# Mutating a minibinder against a TIGR01244 family protein

The surface this binder covers is built from helices, a strand and neighboring loops of a TIGR01244 family protein from Gammaproteobacteria. It combines small hydrophobic side chains with several glutamates and an arginine. The binder is a helical, 77-residue minibinder.

Target sequence: MDIKELEPGFSICHAIYPSDMAELKSRGFRAIICNRMPGEAEDHVDDAELRQAAKAIGIEWVEIPVTPGEYTPEAVEAFGVAIETLPTPILAFCRSGRRAVSLWIHNQMQQATCDIGPLLQAAHAAGHDLHEQKDTFIKR

Starting binder: SPEEEAEFKRRVARFLLRQAAADYEAAEGHLRLARRVLERAREAGLPGDPEVERELERVAEGYERWLAEEERRERGQ

Modelled complex:
Amino acid sequence: MDIKELEPGFSICHAIYPSDMAELKSRGFRAIICNRMPGEAEDHVDDAELRQAAKAIGIEWVEIPVTPGEYTPEAVEAFGVAIETLPTPILAFCRSGRRAVSLWIHNQMQQATCDIGPLLQAAHAAGHDLHEQKDTFIKR
Amino acid sequence: SPEEEAEFKRRVARFLLRQAAADYEAAEGHLRLARRVLERAREAGLPGDPEVERELERVAEGYERWLAEEERRERGQ
């Protein structure tokens, strides 16, 4: 697993497997946000299997599915509410982690006090170069 | 405007309620988040929406019925 922390208590990852749940628990993770669309994981383990594995070891699970590149205001707000409400540390994942980090930037920008530069730098350090999408994060 | 913000919060709550209703195995978390959205709207002084509150209760009741049914199936073995 290649887990990248974006801020204290919030990390992102590529696709995970049920066998990863024990390691996630041992690292202290308390909750998982899945950003994959229903049925998307045909090449990976079904999200239902992941949810069951998380539940079995006491890691909370929520789904905020988004299509890559299509971050609706409702999904962004739900993602922000999840980060604020779920027990920390939180892991958000999708296929590559790009949707998770994109939702995080969108949510941070809604708070109106963040400069986008540091957010893009954090994404880049996490392996996601989102500079070409800069204007999509600034516009409402 | 307060009206636009209230409508947005209703859409967010409904988004979460759709997730809960689509898969009851994941519904507990989504129901909690939907309740949190509505709670924050009330704390901000935004007008309530009885229709969204009824939808939340309907989904929560469906979840509770699903849980009870799962219990019976496990015991019926």

All structures and binding changes here are computed predictions, with nothing measured at the bench. Each design is made from the current lead, initially the starting binder, and compared with it. Mutations always refer to the binder.

## L33S

L33S appears to impair predicted binding severely. Leu33, on the binder's second helix, rests against the target's Val62, Ala82 and Thr85. With serine there, the calculation cannot place the binder reliably. Presumably a small polar side chain leaves this largely nonpolar patch uncovered. Leucine stays.

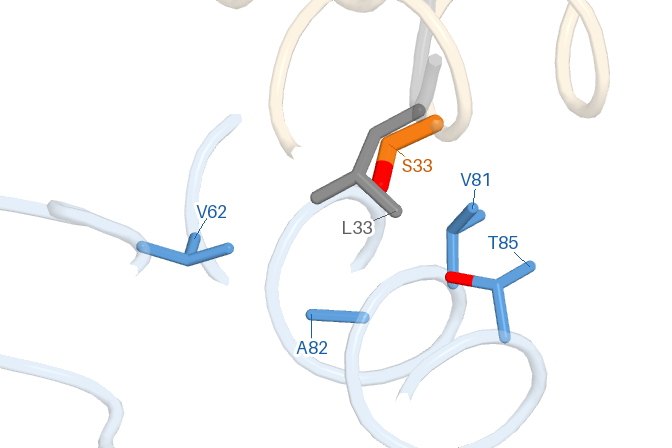
L33S beside target Val62, Val81, Ala82 and Thr85, with the old side chain gray, the new one orange and target residues blue. Dashes in these pictures mark polar contacts in a single prediction; only those that persist from model to model count as bonds in the text.

## V12G

The V12G mutant is expected to bind less avidly than the current lead. Val12, on the binder's first helix, sits against target Glu74, Glu77 and Ala78, which glycine hardly reaches. New contacts from binder Phe15 to target Glu74 and binder Ala26 to target Arg51 do not compensate. Glycine probably leaves a gap, and may also destabilize the helix.

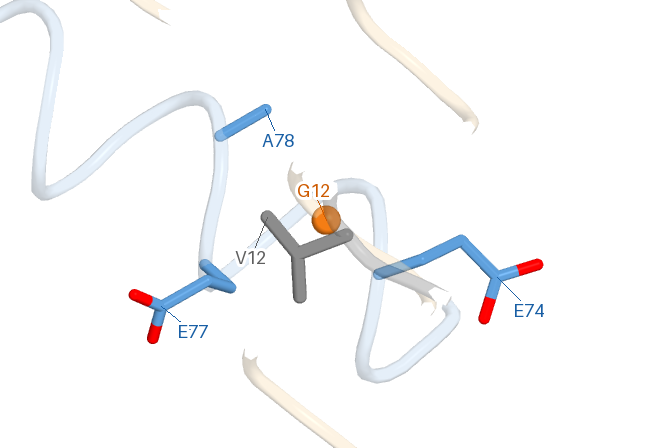
V12G with target Glu74, Glu77 and Ala78.

## F8M

The short version for F8M: worse predicted binding. Phe8, on the binder's first helix, lies across target Pro73, Glu74 and Glu77, whereas methionine holds only the proline. Binder Phe15 also leaves target Ile64, and binder Glu25 loses its hydrogen bond to target Gln52. A flexible chain may cover this surface less well than the flat ring.

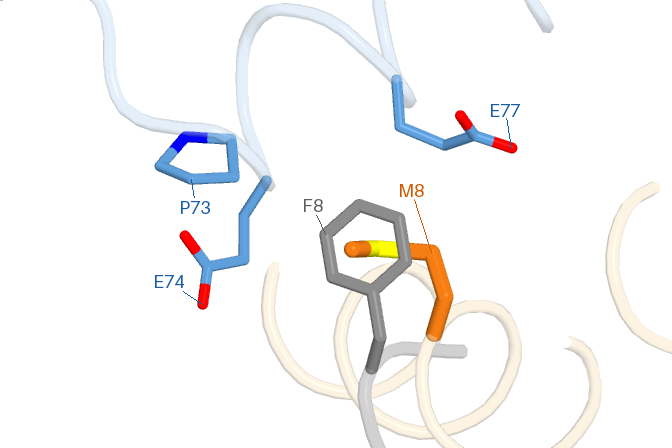
F8M with target Pro73, Glu74 and Glu77.

## R11F and V12N

Our calculations indicate that R11F with V12N strongly disfavors complex formation. No dependable binding arrangement emerges. Phenylalanine cannot reproduce the salt bridge from binder Arg11 to target Glu74, and asparagine puts a polar amide where valine meets target Ala78. Either mutation could be responsible.

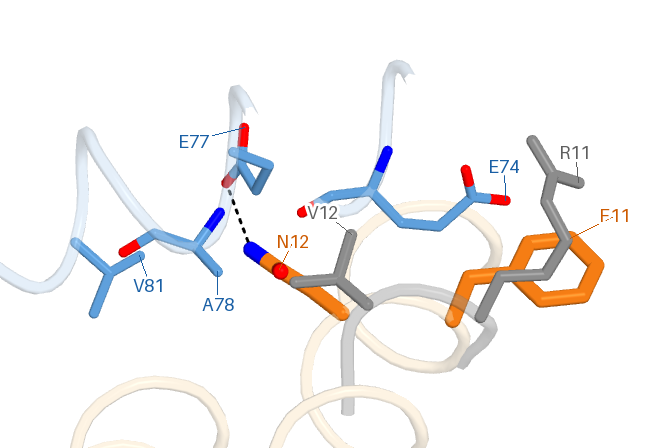
R11F and V12N with target Glu74, Glu77, Ala78 and Val81.

## F8S and R36I

Grafting F8S and R36I onto the current lead loosens its predicted grip. Serine hydrogen-bonds to target Glu77 but gives up the ring's broad contact. On the second helix, position 36 moves from target Val81 to Thr85, while binder Leu33 loses that threonine and binder His30 loses target Val62. The new hydrogen bond seems insufficient to repay the lost packing.

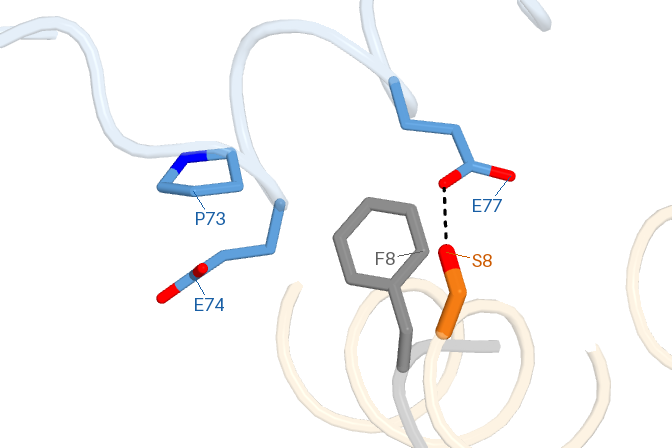
F8S with target Pro73, Glu74 and Glu77.

## V12R and G29F

V12R with G29F appears to impair modelled binding drastically, leaving no trustworthy complex to inspect. Arginine could in principle pair with target Glu74 or Glu77, but may be too large for valine's place between them. Binder Gly29 only grazes target Val62, and a phenylalanine there might add crowding of its own.

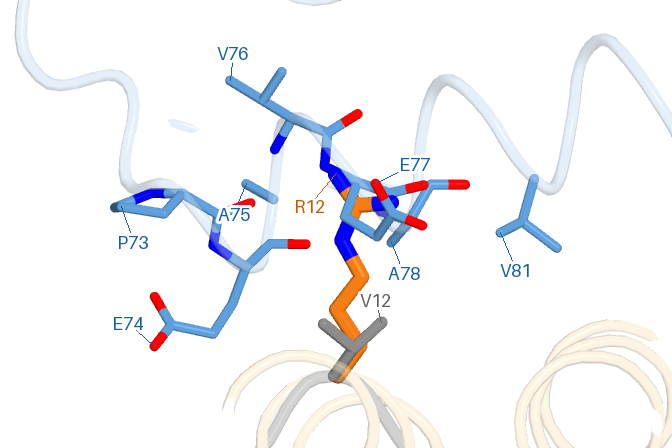
V12R laid onto the earlier design's pose, with target Pro73, Glu74, Ala75, Val76, Glu77, Ala78 and Val81.

## V12R and R32I

The V12R/R32I mutant is predicted to bind far less avidly than the current lead. Again the binder finds no convincing position. Isoleucine cannot keep the salt bridge from Arg32, on the binder's second helix, to target Glu60. V12R is the common suspect in this design and the previous one, though neither isolates it. The starting binder remains the lead.

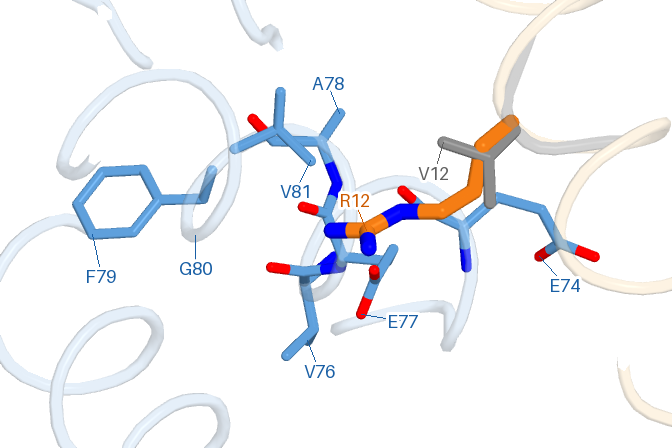
V12R superimposed on the earlier design's pose, with target Glu74, Val76, Glu77, Ala78, Phe79, Gly80 and Val81.

## R40I

The short version for R40I: better predicted binding. Arg40, on the binder's second helix, forms a salt bridge with target Glu84, while isoleucine merely brushes that residue and target Val81. Binder His30 also loses contact with target Val62. The contacts do not explain the gain, although exposed salt bridges often contribute little because water competes for both charges. R40I is carried forward.

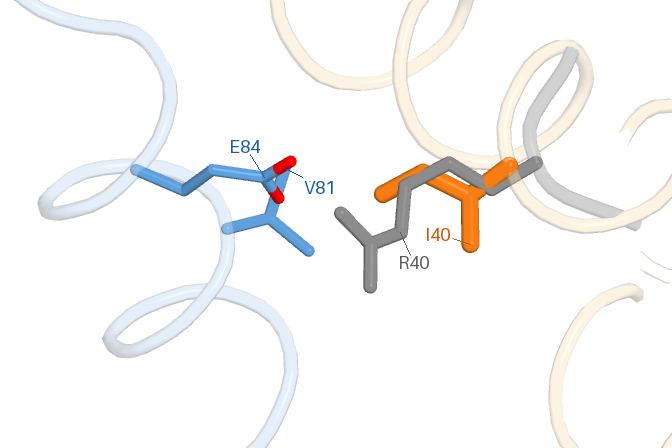
R40I with target Val81 and Glu84.

## L16Y and R36M

Our calculations indicate that L16Y with R36M heavily disfavors the complex, and they yield no reliable structure for it. In the current lead, binder Leu16 meets target Ala78 from the first helix, while binder Arg36 lies along target Val81 and Thr85 and pairs with Glu84. Tyrosine may be too bulky for its site, and methionine cannot form the salt bridge, but their effects cannot be separated.

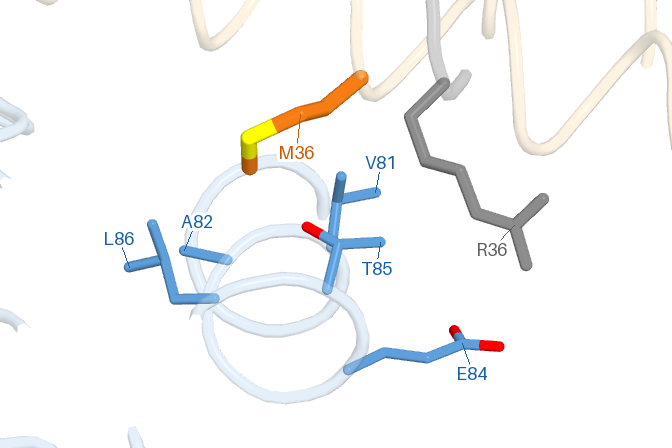
R36M with target Val81, Ala82, Glu84, Thr85 and Leu86.

## E25S and L67R

Adding E25S and L67R to the current lead improves its predicted grip. Glu25, on the binder's second helix, forms a salt bridge with target Arg51. Serine instead hydrogen-bonds to that arginine through both side chain and backbone, perhaps because its shortness allows a closer approach. Position 67, on the third helix, makes no lasting target contact before or after. That points toward E25S, though an indirect effect of L67R is possible. Both mutations are kept.

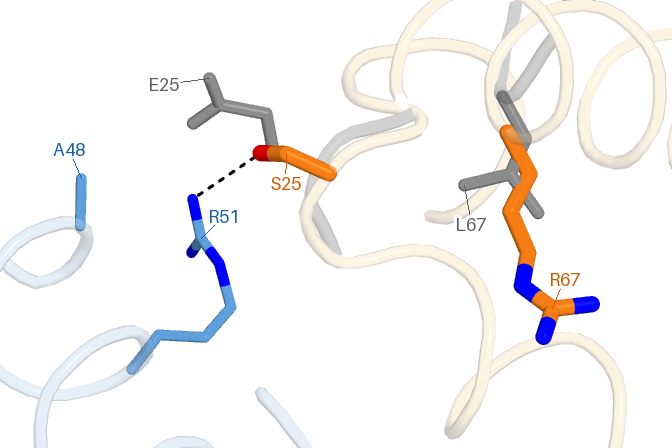
E25S and L67R with target Ala48 and Arg51.

## F8W and R36L

F8W with R36L appears to weaken computed binding greatly. Tryptophan keeps target Glu77 but loses Pro73 and Glu74, and leucine keeps target Thr85 but loses Val81. The losses spread: binder Val12 leaves target Glu74, and binder Leu33 leaves target Val81 and Thr85. Both helices seem less well seated, possibly because of the larger ring, the shorter chain at 36, or both.

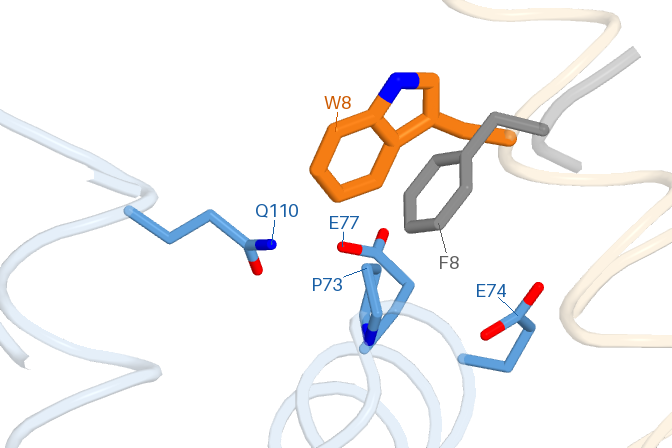
F8W with target Pro73, Glu74, Glu77 and Gln110.

## F8R and L33F

The F8R/L33F mutant should, by prediction, bind less avidly than the current lead. The binder shifts, with its Arg8 lying against target Glu77 and Val81 and forming a salt bridge to Glu84. Binder Phe33 retains most of leucine's contacts, trading target Thr85 for Leu86.

Binder Lys9 loses its salt bridge to target Glu77, binder Arg11 switches from target Glu74 to Glu77, and binder Glu5 approaches the like-charged target Glu84. An attractive new ion pair can come with a poorer fit overall.

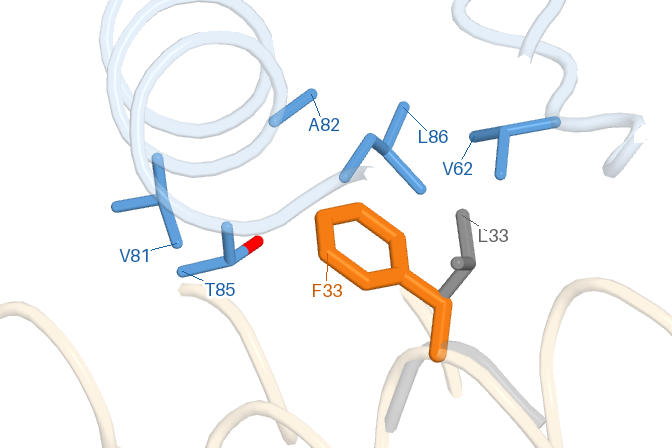
L33F with the old binder laid onto the new pose, beside target Val62, Val81, Ala82, Thr85 and Leu86.

## F8H and H30L

The short version for F8H with H30L: about the same predicted binding. Histidine at 8 keeps a ring against target Pro73 and Glu77 and hydrogen-bonds to the latter. Leucine at 30, on the second helix, loses a hydrogen bond to the backbone of target Glu63 and only skims that residue and Val62. The mutations may both be neutral or may cancel. Neither is kept.

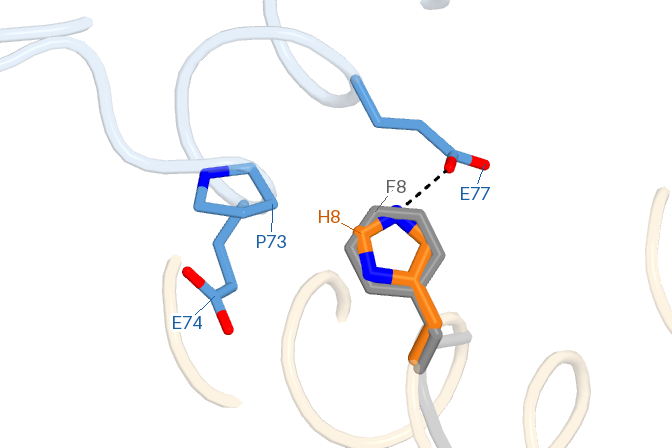
F8H with target Pro73, Glu74 and Glu77.

## F8L

Our calculations indicate that F8L disfavors complex formation. Like methionine, leucine retains target Pro73 but loses Glu74 and Glu77. Binder Phe15 also parts from target Ala75, and binder Ile40 from target Val81. Hydrophobicity alone seems insufficient at position 8, where shape probably matters too.

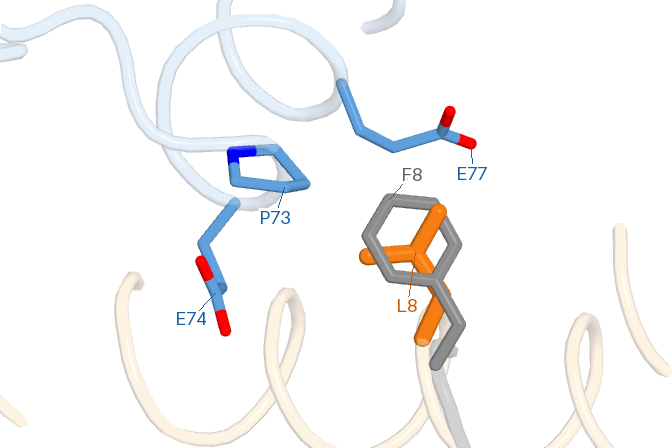
F8L with target Pro73, Glu74 and Glu77.

## F15W and H30Y

Grafting F15W and H30Y onto the current lead tightens its modelled grip. On the first helix, tryptophan keeps phenylalanine's contacts with target Ile64, Glu74, Ala75 and Ala78 and extends to Pro65. Tyrosine also reaches that proline, and hydrogen-bonds to the side chain of target Glu63 where histidine uses the backbone.

Binder Phe8 and Arg11 give up packing against target Glu74, and binder Gln19 leaves target Pro65. Covering the proline with larger aromatics plausibly outweighs these losses, although neither mutation can be credited alone. Both are carried forward.

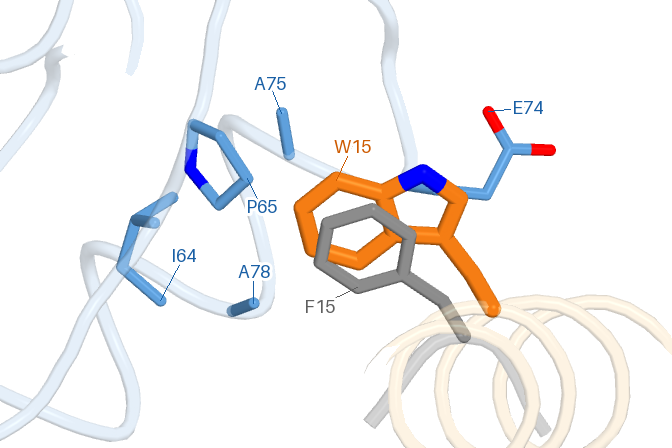
F15W with target Ile64, Pro65, Glu74, Ala75 and Ala78.

## F8H and V12I

F8H with V12I appears to impair predicted binding sharply. Histidine again hydrogen-bonds to target Glu77 but now misses Pro73, while isoleucine keeps only target Glu77. Binder Trp15 loses target Ile64 and Pro65, and binder Leu16 loses target Ala78, although binder Tyr30 gains a hydrogen bond to the target's Glu63 backbone.

Isoleucine's extra carbon may lift the first helix away. The tolerance of F8H alongside H30L supports that reading, but comes from a different lead. Neither mutation is kept.

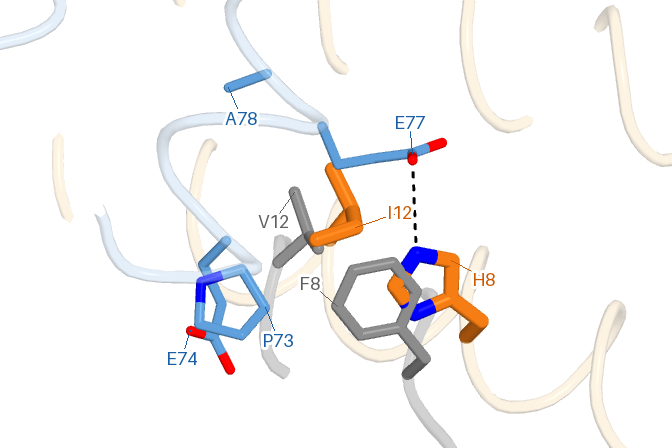
F8H and V12I with target Pro73, Glu74, Glu77 and Ala78.

## The resulting binder

The best design carries F15W, E25S, H30Y, R40I and L67R. It is predicted to bind far better than the starting binder, and its interface is modelled with confidence.

Final sequence: SPEEEAEFKRRVARWLLRQAAADYSAAEGYLRLARRVLEIAREAGLPGDPEVERELERVAEGYERWRAEEERRERGQ

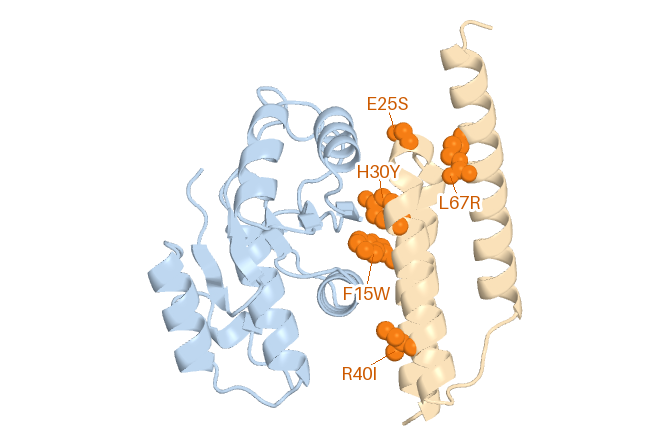
The whole final complex, with the target pale blue, the binder pale orange and side chains that differ from the start as orange spheres.

## What this target wants

On the binder's first helix, the predictions favor a moderately sized ring at position 8, against target Pro73 and Glu77, with phenylalanine the safest choice. They favor a compact valine at 12, beside target Ala78. The best design also retains Leu16 against that alanine, and Lys9 and Arg11 paired with target Glu77 and Glu74.

Around target Pro65, the predictions favor binder Trp15 and Tyr30 together. Elsewhere on the second helix, they favor Leu33 over target Val62 and Ala82, isoleucine rather than arginine at 40 near target Val81, and Ser25, tested only with L67R, hydrogen-bonding to target Arg51. Binder Arg32 and Arg36 are sensible to retain, though each is only ever replaced alongside another mutation.

The predictions argue against serine at 33, glycine at 12 and nonaromatic replacements at 8. Paired mutations also cast doubt on larger or polar residues at 12 and tryptophan at 8. Despite the target's many glutamates, they give no support for trading a well-fitted hydrophobic side chain for arginine.